Interviewer: The target is a DUF302 domain-containing protein from Alphaproteobacteria, possibly one domain of it: MPDIKRLHSTYSFQDTVDKLRAALEGKGFTVFSVIDQRQAANSVGLDMPPTTLLIYGNPKGGTPLMLAAPDFALELPLKVLVREDKDKKVLVVFTPSTALDGRHGLPTGLAAKLGGAELVIVAAVGAKY

The starting antibody Fv is: VH: QVQLQQSRAELARPGASVKMSCKASGYNLKKKFTQWVKQRPGQALEWIGYIFAALDMVKNNQKFKDKATLTADKSSSTAYMQLSSLTSDDSAVYYCARDNMPLDYWGQGTTLTVSS VL: DIVLTQSPAILSVTPGDSVSLSCRASQSVGFGLHWYQQRSHESPRLLITYADILESGIPSRFSGNGSGTDFTLNINSVETEDFGMYFCQQDILLPITFGGGTKLEIK

Predicted complex (target, then binder):
């Protein structure tokens, strides 16, 4: 069973990052970090395709899960990845909440409390469900 | 202090159009999703659509796609809804609400009465 | 479209009674079910998010439970200010849909 989803963005790489951040914040998520992996590679003399990770969450949804299963905090906050493939197409990649269910002792069904960020992500990048 | 202030009650004839407003204070409207909802007496609330002005995103419930047009003025922190080709079925109270997963602040509503 | 069916349509009680209001979804919404109060001539007010999370500023006599298709709003020891309409709402799928409401009225 695949534990990630991949969407094609209809926007450029940087526009995709910017739209994702704005839409997630617009729905009340906090974007805790934006990690530019290409910039990190460049800082040590290496190169790679554009690759940026957004780390985001909402304590209202995440805190009850961590109280129910403290080690589940390893999986939070949530993450969404923006990268180019070899054809310079922009991909948006993430772990759906269903794939997190039951990890680290989390009671089955509780991962659904992580909210519907998927709808926001799909809309922000012009993809279809 | 978050507040959504909606425009005054409207009286309109069938076939006309009206445009109502929803002004946000205490936050920047363009950076949040704004939902529009219709309430008729004795009926369930109906979702009309949303606007997210920062990204020029608009989504309408298909039921309202030819009825309601959602716009915003980013500089005045104001969302607008225009209802066209009015009929008596459009007589209702219309709300705007901030969607912060879910609808945490609502405007006071704008009453539309469509009569011949 | 996901249909939300609330029951009962009218609930007549005396202040101090404890009550439960039902919301049933036509298909699973997981925990994406929210509760609102609407007093006469007022706009809706958010009470409960994601089935069971009480909003800040809402009295602790309100609580919610359920998941999937069956949800309950509980009011322990109804106060006179609690009379009005209560709606459930789902936002897991578009279109966003609302229940038909339960009117809580004085007996």
């Amino acid at each position: 069973m695949p534990d990630i989803k991949r969407l094609h963005s209809t926007y450029s790489f940087q526009d995709t990052v910017d739209k994702l951040r704005a839409a997630l914040e617009g729905k009340g998520f906090t974007v805790f970090s934006v990690i530019d992996q290409r910039q990190a590679a460049n800082s040590v003399g290496l190169d790679m395709p554009p690759t940026t990770l957004l780390i985001y969450g909402n304590p209202k949804g995440g805190t009850p899960l961590m109280l129910a299963a403290p080690d589940f905090a390893l999986e939070l906050p949530l993450k969404v990845l923006v990268r180019e493939d070899k054809d310079k197409k922009v991909l948006v990649v993430f772990t759906p909440s269903t794939a997190l269910d039951g990890r680290h002792g989390l009671p089955t069904g509780l991962a659904a409390k992580l909210g519907g960020a998927e709808l926001v992500i799909v809309a922000a990048v012009g993809a279809k469900y | 202090q978050v507040q959504l202030q909606q425009s005054r009650a409207e009286l309109a004839r069938p076939g006309a159009s009206v445009k109502m407003s929803c002004k946000a204070s205490g936050y920047n409207l363009k950076k949040k999703f704004t939902q529009w909802v219709k309430q008729r007496p004795g009926q369930a609330l109906e979702w009309i659509g949303y606007i997210f002005a920062a990204l020029d995103m608009v989504k309408n419930n298909q039921k309202f796609k030819d009825k309601a047009t959602l716009t915003a003025d980013k500089s005045s922190s104001t969302a607008y809804m225009q209802l066209s080709s009015l009929t008596s079925d459009d007589s209702a109270v219309y709300y705007c609400a901030r969607d912060n997963m879910p609808l945490d602040y609502w405007g006071q509503g704008t009453t539309l009465t469509v009569s011949s | 479209d996901i249909v939300l069916t609330q029951s009962p349509a009218i609930l007549s009680v005396t202040p101090g009674d404890s009550v439960s209001l039902s919301c049933r979804a036509s298909q699973s919404v997981g925990f994406g079910l929210h509760w609102y109060q609407q007093r006469s001539h007022e706009s809706p007010r958010l009470l409960i998010t994601y089935a069971d999370i009480l909003e800040s500023g809402i009295p602790s006599r309100f609580s919610g439970n359920g998941s999937g298709t069956d949800f309950t709003l509980n009011i322990n020891s109804v106060e006179t200010e609690d009379f009005g309409m209560y709606f459930c709402q789902q936002d897991i799928l578009l279109p966003i849909t609302f229940g038909g409401g339960t009117k809580l009225e004085i007996k």

How does it sit?

Designer: Numbering runs sequentially along each chain, with H: and L: marking the heavy and light chains and target residues unprefixed. Heavy-chain Phe33 and Phe52 lie against the helix around Ala22 to Lys27, and H:Asp99 forms a salt bridge with Lys27. L:Phe31 rests on Leu110, Ala112 and Lys113, while L:Asp52 and L:Glu55 pair with Lys113 and Lys60. All structures and binding effects here are computed and await experimental testing.

Interviewer: Does H:F33H/H:Y50W leave binding unchanged?

Designer: No, predicted binding drops sharply. H:Phe33 originally covers Gly26 and Lys27, while H:Tyr50 only grazes Ala123. The variant has no reliable pose, so I can't separate the more polar histidine's effect from the bulkier tryptophan's.

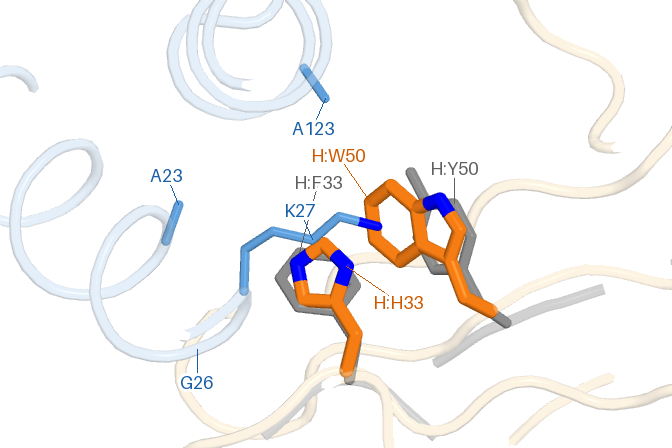
H:F33H/H:Y50W near target Gly26, Lys27 and Ala123, with old side chains gray, new ones orange and target residues blue. Only one of the repeated predictions is pictured each time, with dashes for its possible hydrogen bonds; the text counts only contacts that most of the models share.

Interviewer: Does the antibody bind better with H:N100Y/L:Y50Q?

Designer: No, it is predicted to bind far worse. H:Asn100, in CDR-H3, starts with a hydrogen bond to the Gly28 backbone, and L:Tyr50 brushes Lys113 and Gly115. The variant can't be placed with confidence, and either mutation could be responsible.

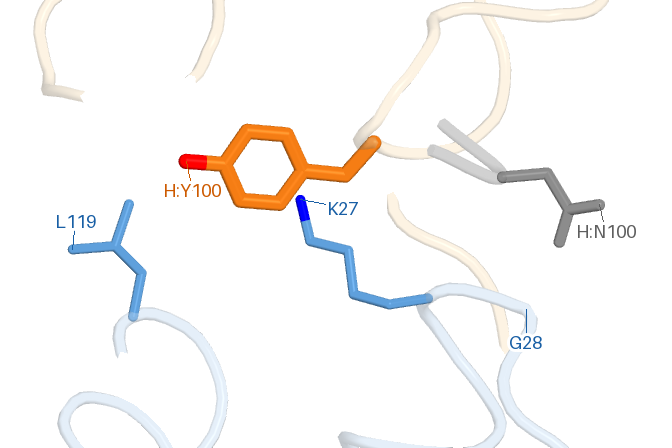
H:N100Y overlaid on the earlier design's pose, near target Lys27, Gly28 and Leu119.

Interviewer: Is binding worse or better with H:K32R/H:F33L?

Designer: Worse, by prediction. In CDR-H1, H:Arg32 still touches Gly26 but lacks the lysine's hydrogen bond to the Glu25 backbone. H:Leu33 keeps contact with Gly26 and Lys27 and adds a backbone hydrogen bond to Gly26. That bond and fresh contacts elsewhere apparently don't compensate.

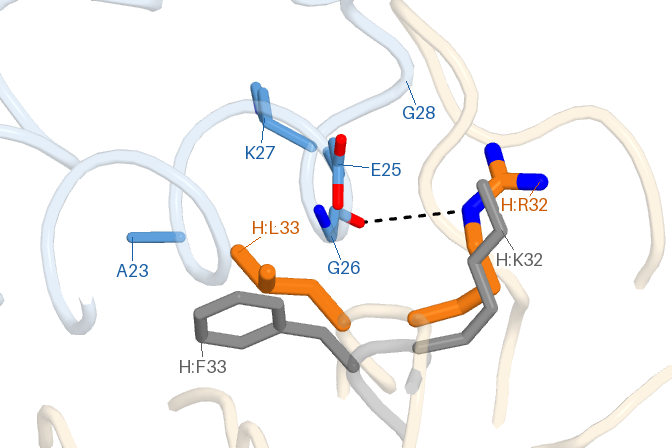
H:K32R/H:F33L beside target Glu25, Gly26 and Lys27.

Interviewer: Would it bind better or worse after H:F52L?

Designer: Neither, the prediction is similar. In CDR-H2, the phenylalanine spans Ala22, Ala23 and Gly26, whereas leucine reaches only Ala23. H:Lys32 also loses its bond to Glu25, while L:Phe31 picks up Gly109. A smaller hydrophobic group seems adequate here, and the starting design stays.

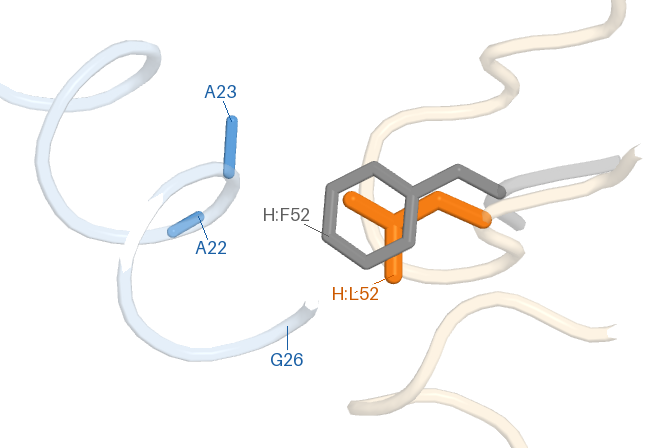
H:F52L beside target Ala22, Ala23 and Gly26.

Interviewer: Does H:M101L/L:G32L leave binding unchanged?

Designer: No, predicted binding goes up, making this the running best. H:Leu101 keeps the methionine's contact with Phe29 but leaves Lys27. In CDR-L1, L:Leu32 reaches Gly116, where the original glycine makes no lasting contact. A target glycine leaves room for a side chain to approach, which may help, though neither mutation is tested alone.

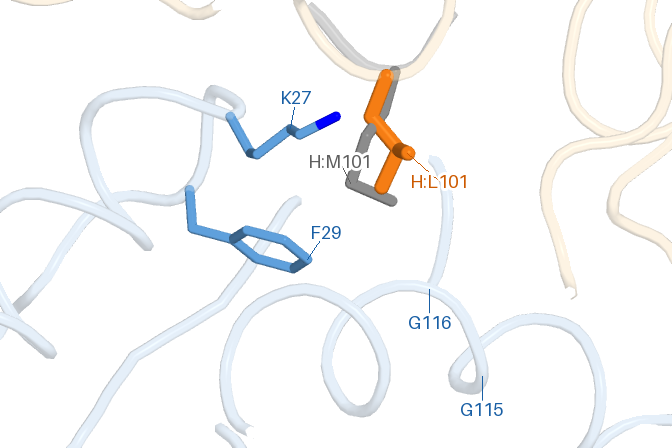
H:M101L near target Lys27, Phe29 and Gly116.

Interviewer: Does it bind better with H:K32R alone?

Designer: No, about the same in the model, so the lysine stays. Arginine keeps the positive charge and hydrogen-bonds to the backbone of Gly26 instead of Glu25. Some contacts elsewhere go, including H:Asn100's bond to Gly28. This suggests H:F33L drives the earlier pair's decline, although the background differs.

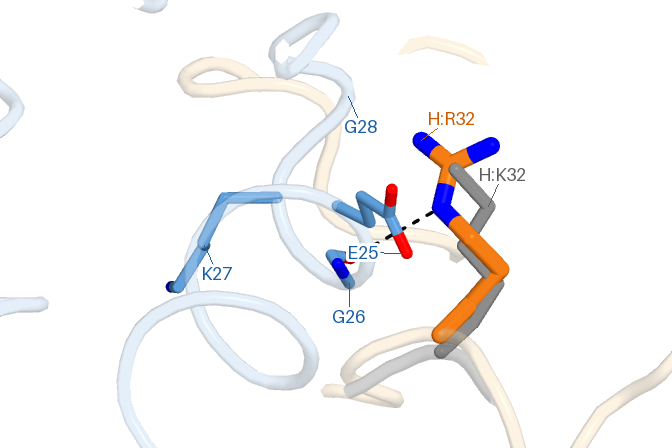
H:K32R beside target Glu25 and Gly26.

Interviewer: Is binding worse or better with H:F33E?

Designer: Much worse, as predicted. In the running best, H:Phe33 covers Ala23, Gly26 and Lys27. Glutamate trades that for a salt bridge with Lys27 and a backbone hydrogen bond to Gly26, while L:Leu32 and L:Leu94 lose their hold on Gly116 and Leu119. I infer that a broad nonpolar ring suits this helix face better than a charge.

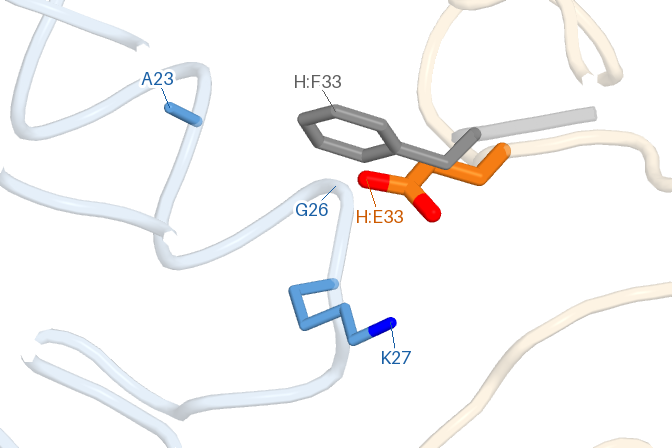
H:F33E beside target Ala23, Gly26 and Lys27.

Interviewer: Would it bind better or worse after H:F52Y/H:D99F?

Designer: Far worse, the model suggests. H:Tyr52 gains a hydrogen bond to the Ala22 backbone but leaves Ala23. H:Phe99 still lies against Lys27, yet cannot make the aspartate's salt bridge. Leaving that charge without its partner is a plausible cost, but the tyrosine may contribute too.

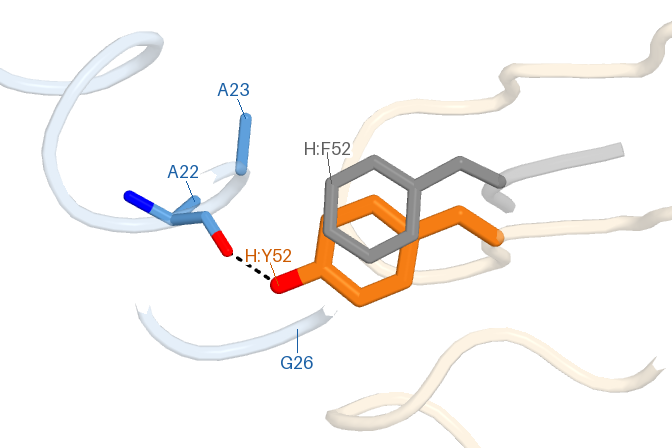
H:F52Y beside target Ala22, Ala23 and Gly26.

Interviewer: Does H:A54R/L:I96L leave binding unchanged?

Designer: No, computed binding improves, and both mutations join the running best. H:Arg54 reaches Ala22, which the short alanine doesn't steadily touch, so length may matter more than charge. L:96, in CDR-L3, makes no stable target contact as either residue, though an indirect effect remains possible.

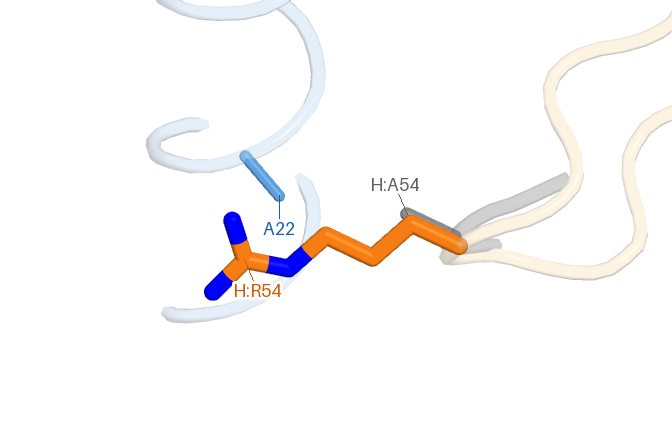
H:A54R beside target Ala22.

Interviewer: Does it bind better with H:K32Y/H:F33R?

Designer: No, the prediction is much worse. The pair replaces the lysine that bonds to Glu25 and the ring covering Ala23, Gly26 and Lys27, and no dependable pose emerges. The result fits a preference for phenylalanine at H:33, without ruling out harm from the tyrosine.

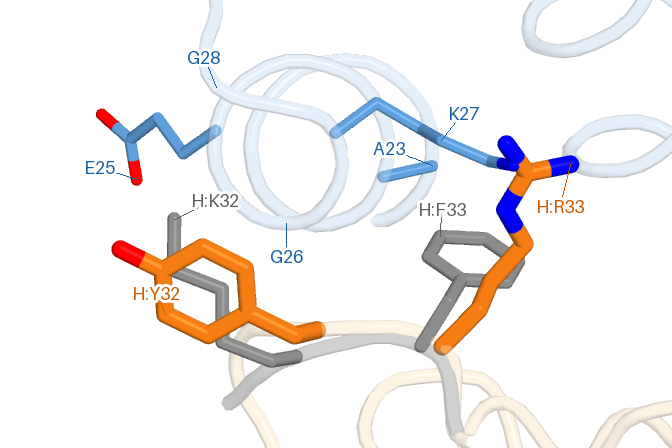
H:K32Y/H:F33R overlaid on the earlier design's pose, near target Glu25, Gly26 and Lys27.

Interviewer: Is binding worse or better with H:L101H/L:L94F?

Designer: Neither; it is predicted to be about unchanged, and both leucines stay. H:His101 keeps Phe29 and exchanges Gly116 for Lys27. L:Phe94 meets Leu119 just as the leucine does. Both sites seem to accept a ring, unless opposing effects cancel.

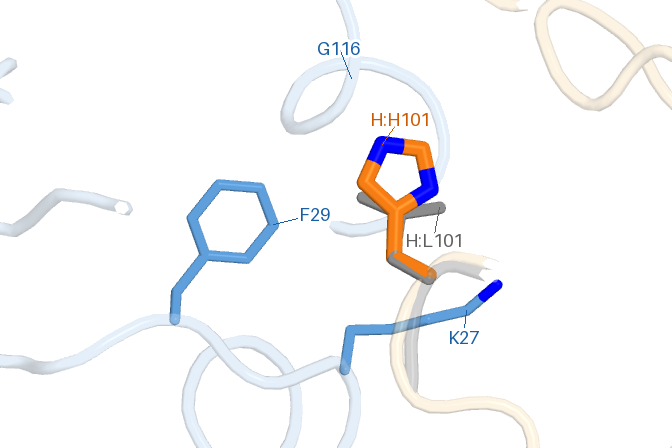
H:L101H near target Lys27, Phe29 and Gly116.

Interviewer: Would it bind better or worse after H:M57Y/L:D52E?

Designer: Far worse, according to the model. H:Tyr57 retains the methionine's contacts with Ala123 and Ala124 and adds a hydrogen bond to the Ala124 backbone. L:Glu52 preserves the salt bridge with Lys113. H:Asn100 loses its bond to Gly28, but that also happens with H:K32R at no clear cost, so the contacts don't explain this drop.

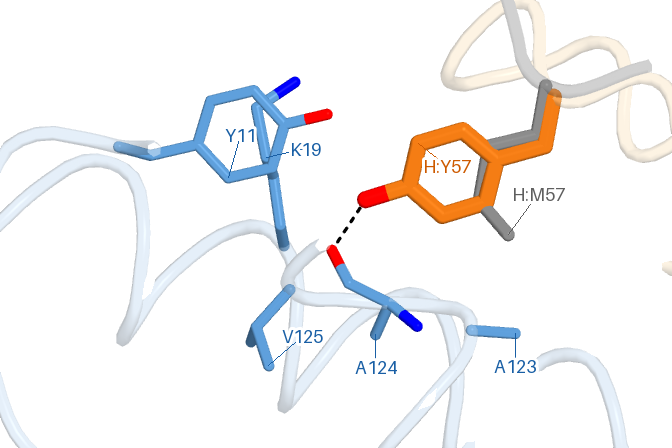
H:M57Y near target Lys19, Ala123 and Ala124.

Interviewer: Does H:F52Q/L:F31L leave binding unchanged?

Designer: No, predicted binding falls steeply, and the pose becomes uncertain. The pair removes both the ring over Ala22, Ala23 and Gly26 and the ring over Leu110, Ala112 and Lys113. Polar glutamine may suit the alanines poorly, or leucine may cover too little of the other patch.

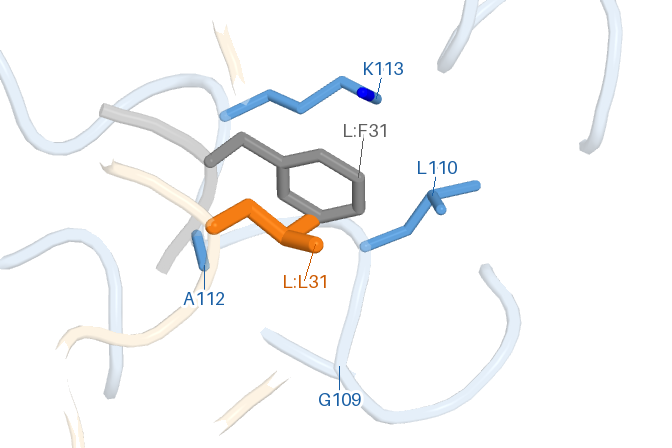
L:F31L near target Leu110, Ala112 and Lys113.

Interviewer: Does it bind better with H:P102A?

Designer: Yes, it is predicted to bind better, and becomes the running best. Neither residue at H:102 steadily touches the target. Its neighbour H:Leu101, however, gains a backbone hydrogen bond with Lys27 and contacts with Gly28 and Asn58, while H:Asn100 releases Gly28. Removing proline's constraint probably lets CDR-H3 settle differently, although similar shifts appear in some variants that fare poorly.

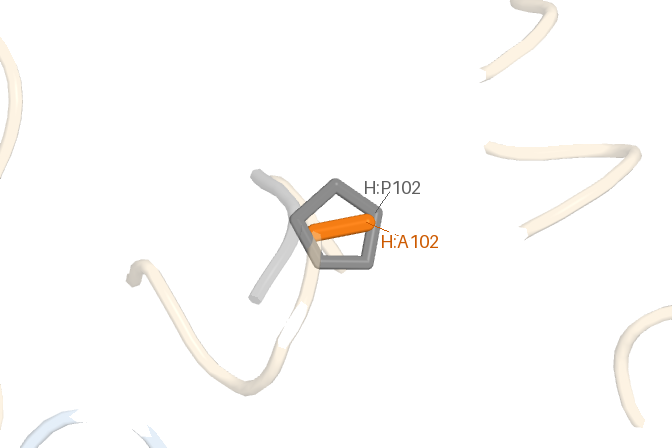
H:P102A, with no target residue close enough to be drawn.

Interviewer: Which design is best overall?

Designer: The one carrying H:A54R/H:M101L/H:P102A/L:G32L/L:I96L. It is predicted to bind far better than the start, with a confidently modelled interface.

Its sequence is: VH: QVQLQQSRAELARPGASVKMSCKASGYNLKKKFTQWVKQRPGQALEWIGYIFARLDMVKNNQKFKDKATLTADKSSSTAYMQLSSLTSDDSAVYYCARDNLALDYWGQGTTLTVSS VL: DIVLTQSPAILSVTPGDSVSLSCRASQSVGFLLHWYQQRSHESPRLLITYADILESGIPSRFSGNGSGTDFTLNINSVETEDFGMYFCQQDILLPLTFGGGTKLEIK

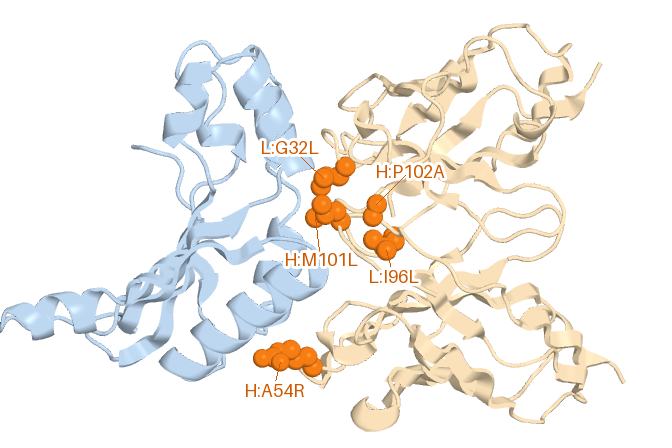
The final complex, with the target pale blue, the binder pale orange and side chains that differ from the start as orange spheres.

Interviewer: What does this target want from a binder?

Designer: The predictions favor nonpolar cover over the helix from Ala22 to Lys27: phenylalanine at H:33, and phenylalanine or leucine at H:52. Lysine or arginine suits H:32, bonding to the helix backbone. They also favor alanine over proline at H:102, beside a residue such as H:Leu101 that reaches Phe29.

The best design sets acidic groups against the target's lysines, with H:Asp99 and L:Asp91 at Lys27, L:Asp52 at Lys113 and L:Glu55 at Lys60. It keeps L:Phe31 over Leu110 to Lys113 and H:Met57 on Ala123 and Ala124, and extends H:Arg54 to Ala22 and L:Leu32 to Gly115 and Gly116. Evidence for these positions comes only from paired mutations or the modelled structure.

Avoid replacing H:Phe33, especially with a charge, and be wary of removing H:Asp99 or putting polar groups at H:52. In these predictions, a new hydrogen bond or salt bridge doesn't by itself make a better design.